The target is a BIG2 domain-containing protein from Vibrio mediterranei, or possibly one domain of it: MTHAVLTTIQMTPALGSVAQNQAEALTAIATYSDTSSSNVTHSVAWISRDNNIVTVTSEGVLTAVREGTTAITAIKDGIISNEADVHVC

The starting binder is a nanobody: QVQLQESGGGLVQAGGSLRLSCAASGSSIDNDFVGWYRQAPGKQREFVAISDRVNPVYAGSVKGRFTISRDNAKNTVYLQMNSLEPEDTAVYYCNVYRDYTYYWGQGTQVTVSA

Here is the predicted structure of the unmutated complex.
């Protein structure tokens, strides 16, 4: 019996510019090989590509720390989500 | 383009350790996600570990036993495998993820005997 495997992760919302010290809540939706989907926001690893610019909690809450540009992504079972580019002003 | 070459596989008794290496050439991997996957015969390729420069993530079956690391000066990725079990027997592939594209090595065989 073959069980469903994770195929994609979509992170939302798309981000653009975020003011310093503002927080944003992110959501991760997984799609599986049997075409089902689920909210995996609390089970993905949230990654900031530069924690000096933006931090993100294990619950998907982003905080803008310092002026600059970086990206956020989510990872589960080796699947890497889209990247959200974030510009902190 | 990046080219990947794994080494360090072999035969080991259960409970033993191995360290796999993956040398990257062609371009720097400094800003990439790097990872290790494995495939046992007749099975789908399975995620083992992935990391950017500082944030490692592991499959549950290997957490606490395996450690991914990299040496960006040598453009090389490592997988330290401790407390090996027969279920860890597989071909291990290193991987670089860049610009929505996965780049794969040729694989190295790891065999864990009871």
């Amino acid at each position: 019996m073959t069980h469903a495997v994770l195929t994609t992760i979509q992170m939302t919302p798309a981000l653009g510019s975020v003011a310093q010290n503002q927080a944003e809540a992110l959501t991760a939706i997984a799609t599986y090989s049997d075409t089902s989907s689920s909210n995996v926001t609390h089970s993905v690893a949230w990654i900031s590509r530069d924690n000096n610019i933006v931090t993100v909690t294990s619950e998907g809450v982003l905080t803008a720390v310092r002026e600059g540009t970086t990206a956020i992504t989510a990872i589960k079972d080796g699947i890497i989500s889209n990247e959200a580019d974030v510009h902190v002003c | 383009q990046v080219q990947l070459q794994e080494s360090g596989g072999g035969l080991v008794q259960a409970g033993g350790s191995l360290r796999l290496s993956c040398a990257a050439s062609g371009s720097s991997i400094d800003n990439d996600f790097v990872g290790w996957y494995r495939q046992a015969p007749g099975k789908q390729r399975e995620f083992v570990a992935i990391s950017d420069r500082v944030n490692p993530v592991y499959a549950g079956s290997v957490k606490g036993r395996f450690t991914i690391s990299r040496d960006n000066a040598k453009n090389t990725v490592y997988l330290q495998m401790n407390s090996l079990e027969p279920e860890d027997t597989a071909v291990y592939y290193c991987n670089v993820y860049r610009d929505y594209t996965y780049y794969w090595g040729q694989g190295t065989q790891v065999t864990v005997s009871a």

The site comprises the target's strand residues A45 to S48, T73 and I75, with loop residues R49 and D77 to E83. Numbering runs sequentially along each chain, not by an antibody scheme. All structures and effects on binding here are computed, not measured.

At the start, the binder's F33, I50, N55, V57 and Y97 lie against a largely nonpolar patch formed by the target's A45, I47, T73, I75 and I80. The binder's N31 and D52 engage target R49. In the framework, Y37 hydrogen-bonds to the backbone of target G78, and F47 rests on target D77 and G78. Every mutation is in the binder, and each mutant is compared with the parent, meaning the best design so far.

Binder N55, in CDR2, rests against target I47, while Y102, in CDR3, only grazes target G78, I79 and I80. Does N55G with Y102V improve binding, or is it a liability?

Prediction: It's a liability. The mutant has no reliable bound arrangement. Glycine removes a side chain and loosens the loop, and valine shortens the reach of position 102, but either mutation could be responsible.

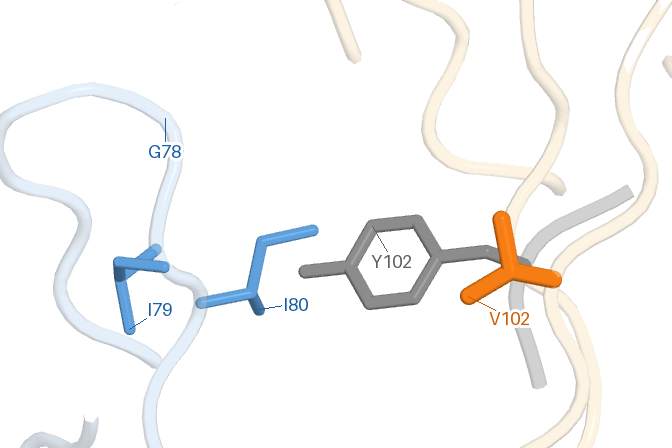
Y102V laid onto the parent's pose near target G78, I79 and I80, with the old side chain gray, the new one orange and target residues blue. Here and below, any dashes link polar atoms that lie close in one sampled model; a bond that most other predictions lack is treated as absent in the text.

Binder F33, in CDR1, lies against target I47, T73, I75 and I80, while Y102 brushes the target's G78 loop. Assuming a mutant with F33Q and Y102F were built, would it beat the parent at binding?

Prediction: Probably not; it would fall short. Its placement on the target becomes uncertain. A polar amide seems a poor replacement for a ring among isoleucines, though the lost hydroxyl at 102 may also matter.

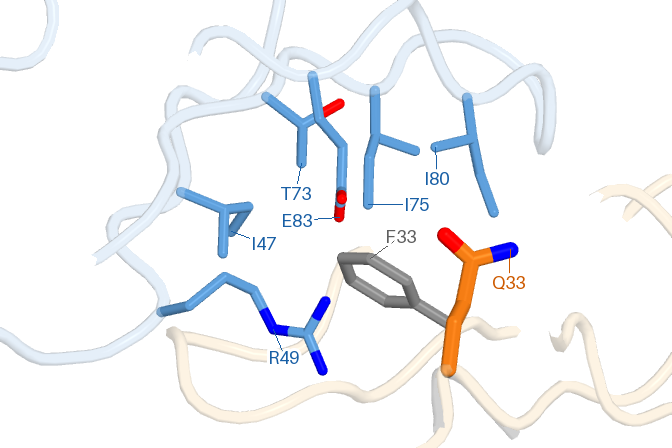
F33Q laid onto the parent's pose, with target I47, T73, I75 and I80.

Binder I50, in CDR2, shares target I75 and I80 with F33. How would you describe the impact of F33I with I50L on binding?

Prediction: Negative, most likely. No dependable pose emerges. Both positions stay hydrophobic, which suggests that shape matters on this patch, though the two effects cannot be separated.

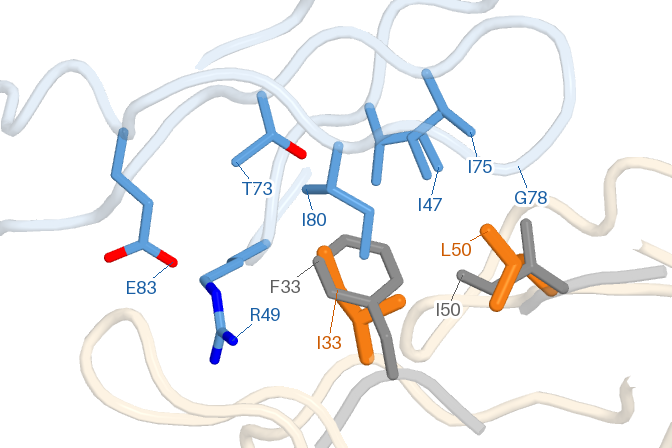
F33I and I50L beside target I47, I75 and I80.

Binder Y97, in CDR3, leans on target I80. With Y97W, does the binder become less sticky toward the target?

Prediction: No, it becomes stickier. W97 keeps the I80 contact and reaches target E83, while binder Y100 gains a hydrogen bond to the E83 backbone. The larger indole probably covers more surface and helps settle CDR3 against this loop. Y97W is carried forward into the new parent.

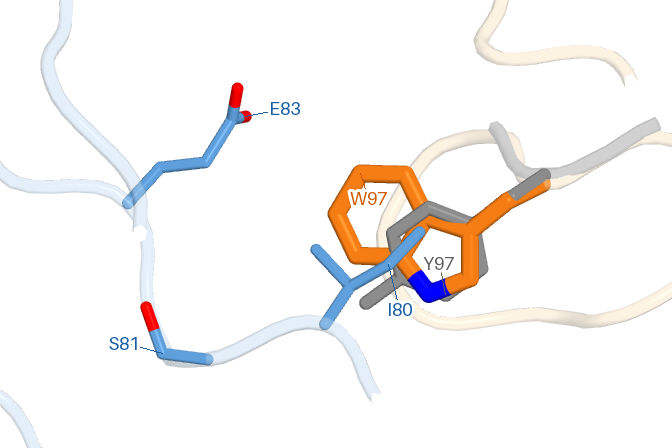
Y97W beside target I80, S81 and E83.

Binder N31, in CDR1, hydrogen-bonds through its backbone to target R49. Is N31V likely to make the binder stickier?

Prediction: No, binding is likely about unchanged. V31 makes the same bond, which plausibly explains the tolerance: a main-chain contact can survive a change of side chain. The parent keeps N31.

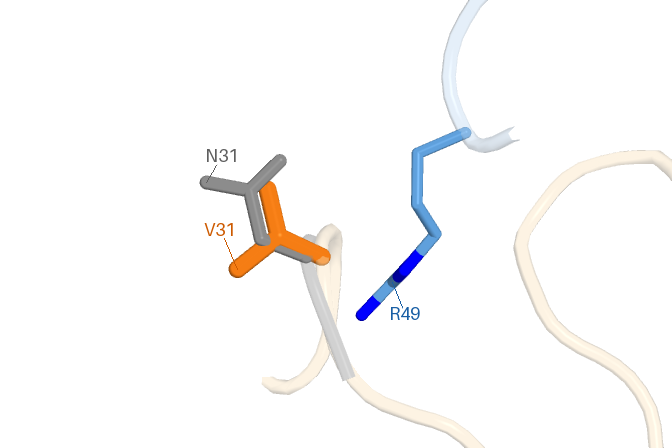
N31V beside target R49.

In this parent, binder N55 touches target I47 and also hydrogen-bonds to the backbone of target S48. True or false: relative to the parent, N55Y would favor binding.

Prediction: False; it would strongly disfavor binding. The mutant cannot be placed with confidence. A bulky, rigid ring probably cannot bring its polar group to the target backbone as the amide does.

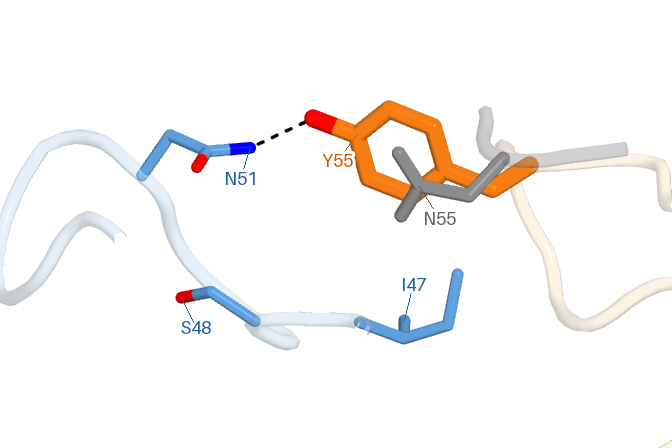
N55Y near target I47, S48 and N51.

Binder Y100, in CDR3, lies against target N82 and bonds to the backbone of target E83. Does Y100N improve binding, or is it a liability?

Prediction: It's a liability. N100 makes no lasting contact with the target. Asparagine can form hydrogen bonds, but it is probably too short to reach this loop, and it lacks a ring to lay against N82.

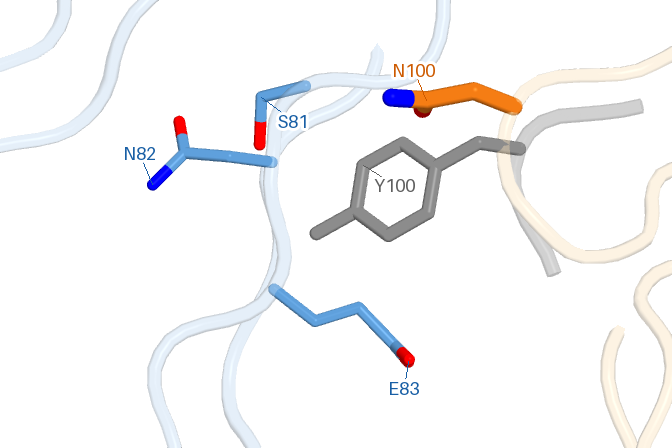
Y100N near target S81, N82 and E83.

Binder N55 still provides its contact with target I47 and its bond to the target S48 backbone. Assuming the N55F mutant were built, would it beat the parent at binding?

Prediction: Probably not; it would fall far short. The bound arrangement is uncertain. Phenylalanine might seem a good partner for isoleucine, but its side chain cannot hydrogen-bond to the backbone. With tyrosine faring similarly, this position appears to suit aromatic rings poorly.

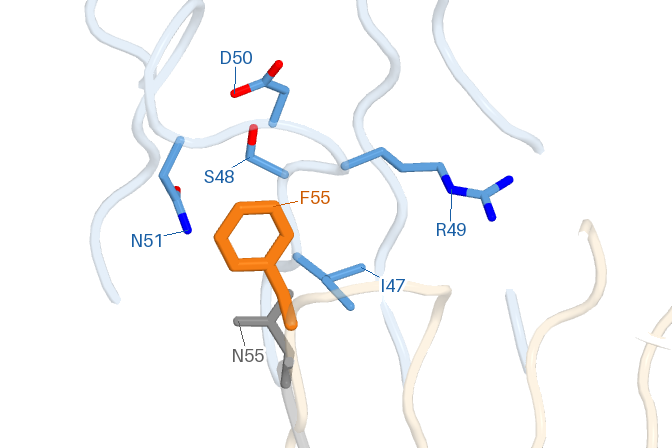
N55F near target I47, S48 and R49.

Binder F33 now touches target R49 as well as I47, T73, I75 and I80. How would you describe the impact of F33L on binding?

Prediction: Strongly negative, most likely. No trustworthy pose is found. This mutation stands alone, so the loss traces to position 33. Leucine is hydrophobic but probably lacks the broad, flat face needed to span these residues.

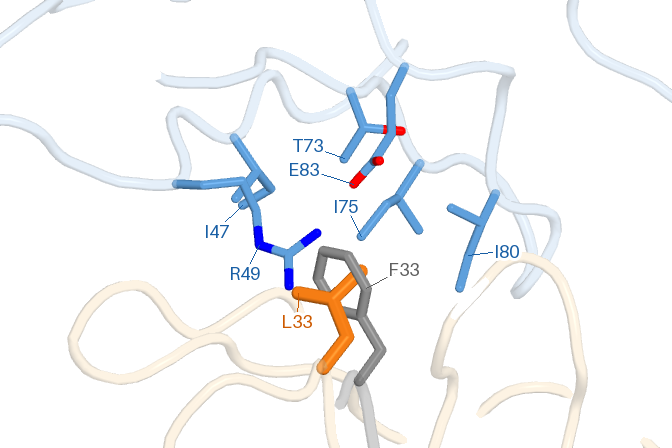
F33L among target I47, R49, T73, I75 and I80.

Binder V57, in CDR2, sits against target A45. With V57G, does the binder become less sticky toward the target?

Prediction: Yes, much less sticky. The binder no longer has a well-defined placement. Glycine gives up the valine's nonpolar contact and adds backbone flexibility, and either could unsettle CDR2.

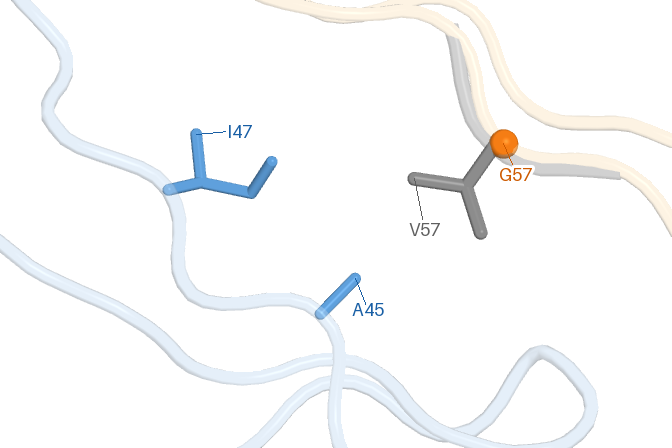
V57G laid onto the parent's pose near target A45 and I47.

Binder F33 spans the target's isoleucine patch, along with T73 and R49. Is F33W likely to make the binder stickier?

Prediction: No, likely less sticky. The pose is unreliable, although the setback is smaller than with leucine. Keeping an aromatic face may count for something, but the larger indole probably fits this space less well than a phenyl ring.

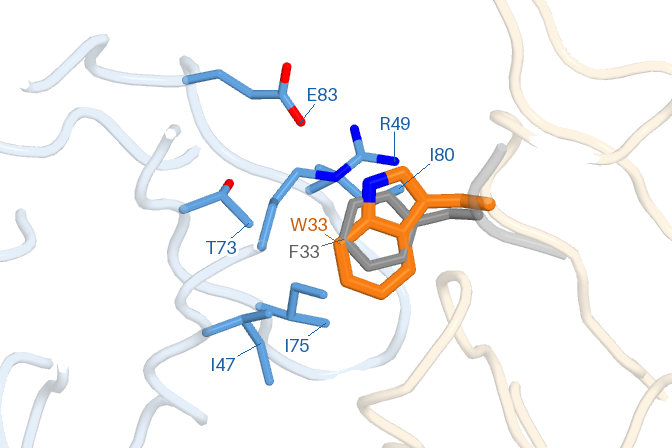
F33W among target I47, R49, T73, I75 and I80.

Binder V57 meets the small methyl side chain of target A45. True or false: relative to the parent, V57Q would favor binding.

Prediction: False; it would strongly disfavor binding. No convincing complex results. Glutamine is longer and polar, and alanine's side chain offers it no hydrogen-bond partner. Together with the glycine result, this suggests a need for a compact nonpolar side chain.

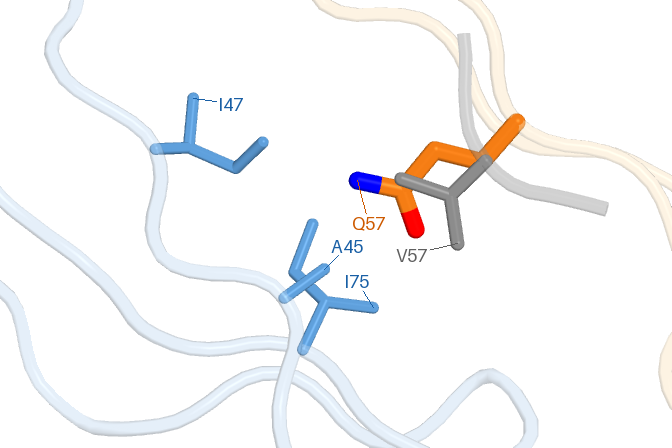
V57Q near target A45, I47 and I75.

Binder Y100 both covers target N82 and bonds to the target E83 backbone. Does Y100L improve binding, or is it a liability?

Prediction: It's a liability. The mutant's position on the target is unresolved. Leucine offers nonpolar bulk and asparagine offers polarity, yet neither replaces tyrosine, whose ring and distant hydroxyl probably work together.

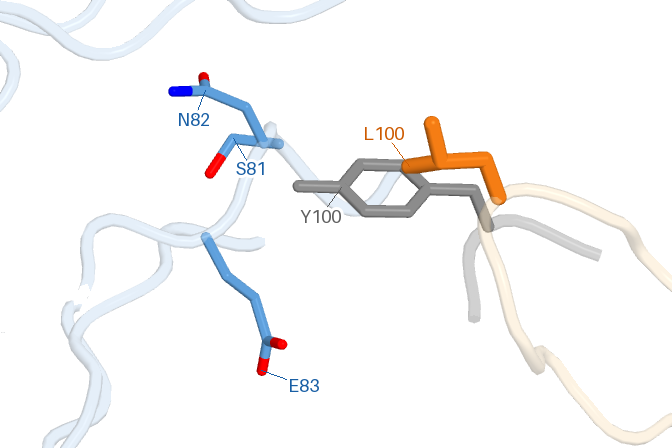
Y100L near target S81, N82 and E83.

Binder N55 contacts target I47 and the S48 backbone, and in this parent Y102 hydrogen-bonds to the backbone of target G78. Assuming a mutant with N55K and Y102A were built, would it beat the parent at binding?

Prediction: Probably not; it would fall far short. There is no dependable pose. Lysine brings a positive charge into the neighborhood of target R49, and alanine's side chain cannot bond to G78. Either or both may explain the drop.

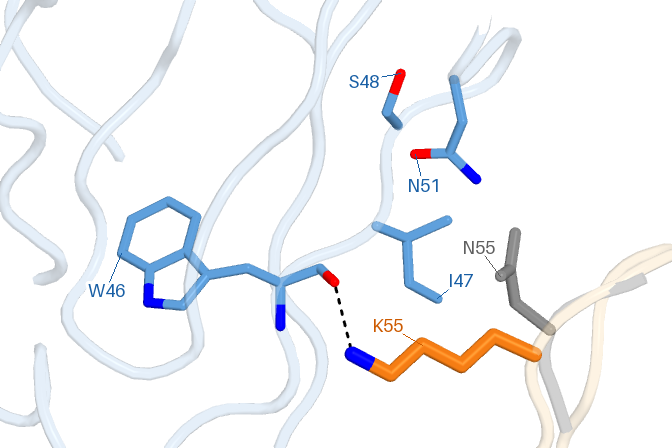
N55K near target W46, I47 and S48.

Binder D52, in CDR2, forms a salt bridge with target R49, while Y102 bonds to the target G78 backbone. How would you describe the impact of D52Y with Y102R on binding?

Prediction: Positive, most likely. Y52 lies against target I47 and R49, and R102 keeps the bond to G78, although binder N55 loses its bond to target S48. A ring against isoleucine and arginine may outweigh a salt bridge, which gains little if exposed to water. Arginine at 102 might also suit the acidic target D77 nearby. Neither mutation can take the credit alone, and both join Y97W in the new parent.

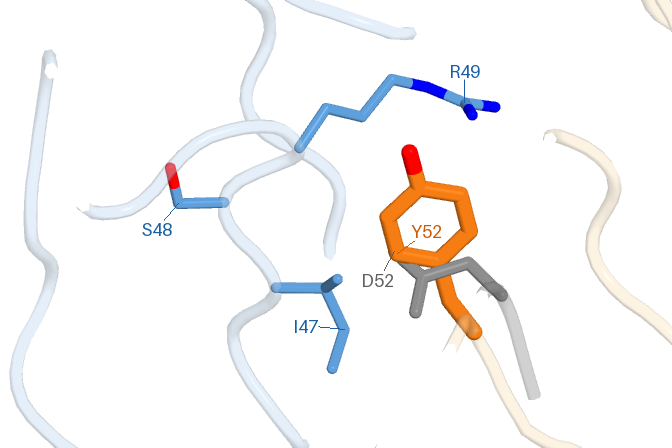
D52Y beside target I47, S48 and R49.

In the new parent, binder F33 still touches target I47, R49, T73, I75 and I80. With F33M, does the binder become less sticky toward the target?

Prediction: Yes, much less sticky. The mutant lacks a clear bound pose. Methionine is nonpolar and adaptable, but its thin, flexible chain probably cannot reproduce the surface of a rigid ring.

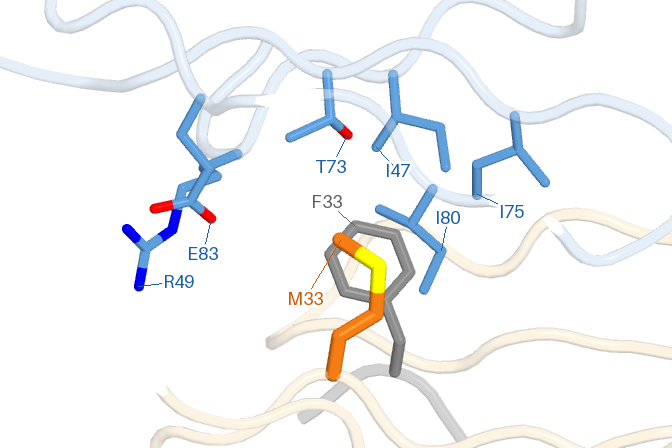
F33M among target I47, R49, T73, I75 and I80.

Binder Y52 rests against target I47 and R49. Is Y52R likely to make the binder stickier?

Prediction: No, likely far less sticky. No reliable placement remains. Arginine removes the ring and sets a positive charge beside R49. Repulsion is a plausible cause, since acidic aspartate and neutral tyrosine are both accommodated here.

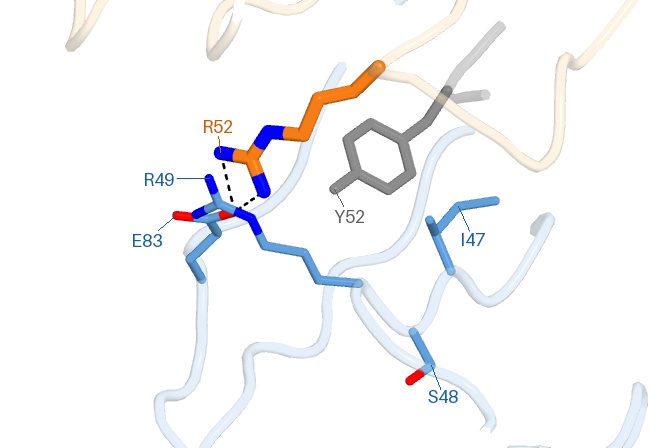
Y52R near target I47, S48 and R49.

Binder F33 now shares target I47 and R49 with Y52, while keeping its contacts with target T73, I75 and I80. True or false: relative to this parent, F33L would favor binding.

Prediction: False; it would strongly disfavor binding. As in the earlier parent, the pose becomes uncertain. The added ring at 52 apparently does not make up for losing the one at 33.

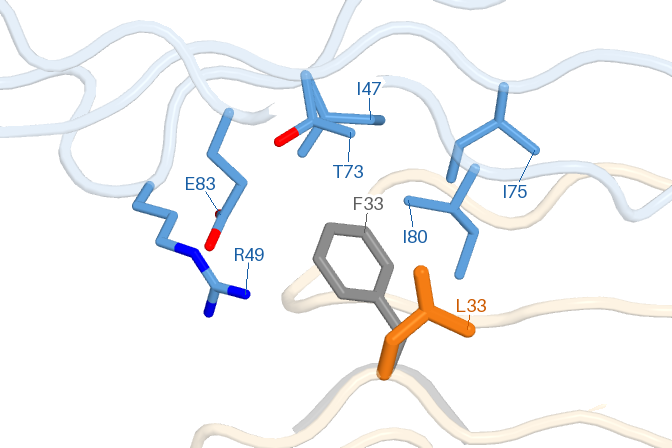
F33L laid onto the parent's pose among target I47, R49, T73, I75 and I80.

Binder N55, now without its bond to target S48, only brushes target I47. Does N55Q improve binding, or is it a liability?

Prediction: It improves binding. Q55 settles against I47 and hydrogen-bonds to the backbone of target W46, while binder Y52 gains a bond to the backbone of target R49. One extra methylene probably lets the amide reach a new partner, without the bulk of a ring or the charge of lysine. N55Q is carried forward.

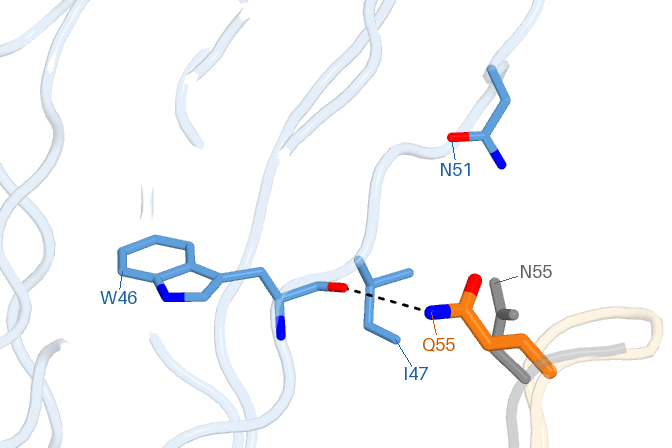
N55Q beside target W46, I47 and N51.

The best design overall combines D52Y, N55Q, Y97W and Y102R: QVQLQESGGGLVQAGGSLRLSCAASGSSIDNDFVGWYRQAPGKQREFVAISYRVQPVYAGSVKGRFTISRDNAKNTVYLQMNSLEPEDTAVYYCNVWRDYTRYWGQGTQVTVSA

Its predicted binding is far better than that of the starting nanobody, though the modelled interface is only moderately confident.

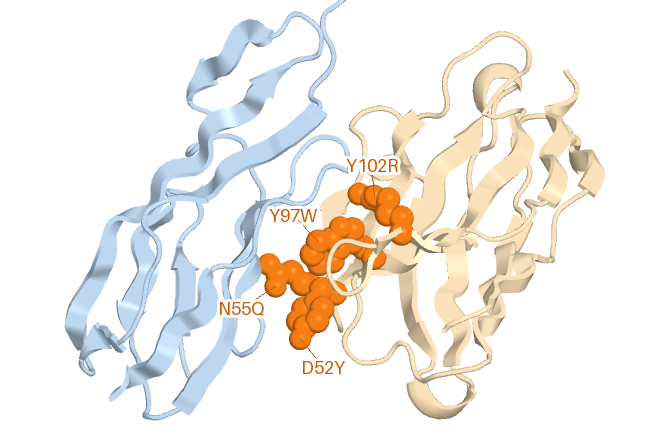
The whole final complex, with the target pale blue, the binder pale orange and the side chains that differ from the start as orange spheres.

The predictions favor a binder that covers the target's I47, I75 and I80 with closely fitting nonpolar side chains. Phenylalanine at binder position 33 is central, and every replacement tried, whether aliphatic, polar or a larger ring, gives a poorer design. I50 lies alongside it, compact V57 meets target A45, and tryptophan at 97 extends the coverage from target I80 to E83.

Around that patch, the predictions favor hydrogen bonds to the target's backbone: binder Q55 to W46, Y52 to R49, Y100 to E83, and Y37 and R102 to G78. Position 55 does best with a neutral amide of sufficient reach, and position 100 with tyrosine. Y52 and R102 are favored as a pair. Position 31 bonds through its own backbone and accepts valine, while the framework contacts of Y37 and F47 persist but are untested.

The predictions argue against losing the ring at binder position 33 or 100, placing an aromatic ring at 55, using glycine or glutamine at 57, and putting a positive charge at 52, next to the target's R49.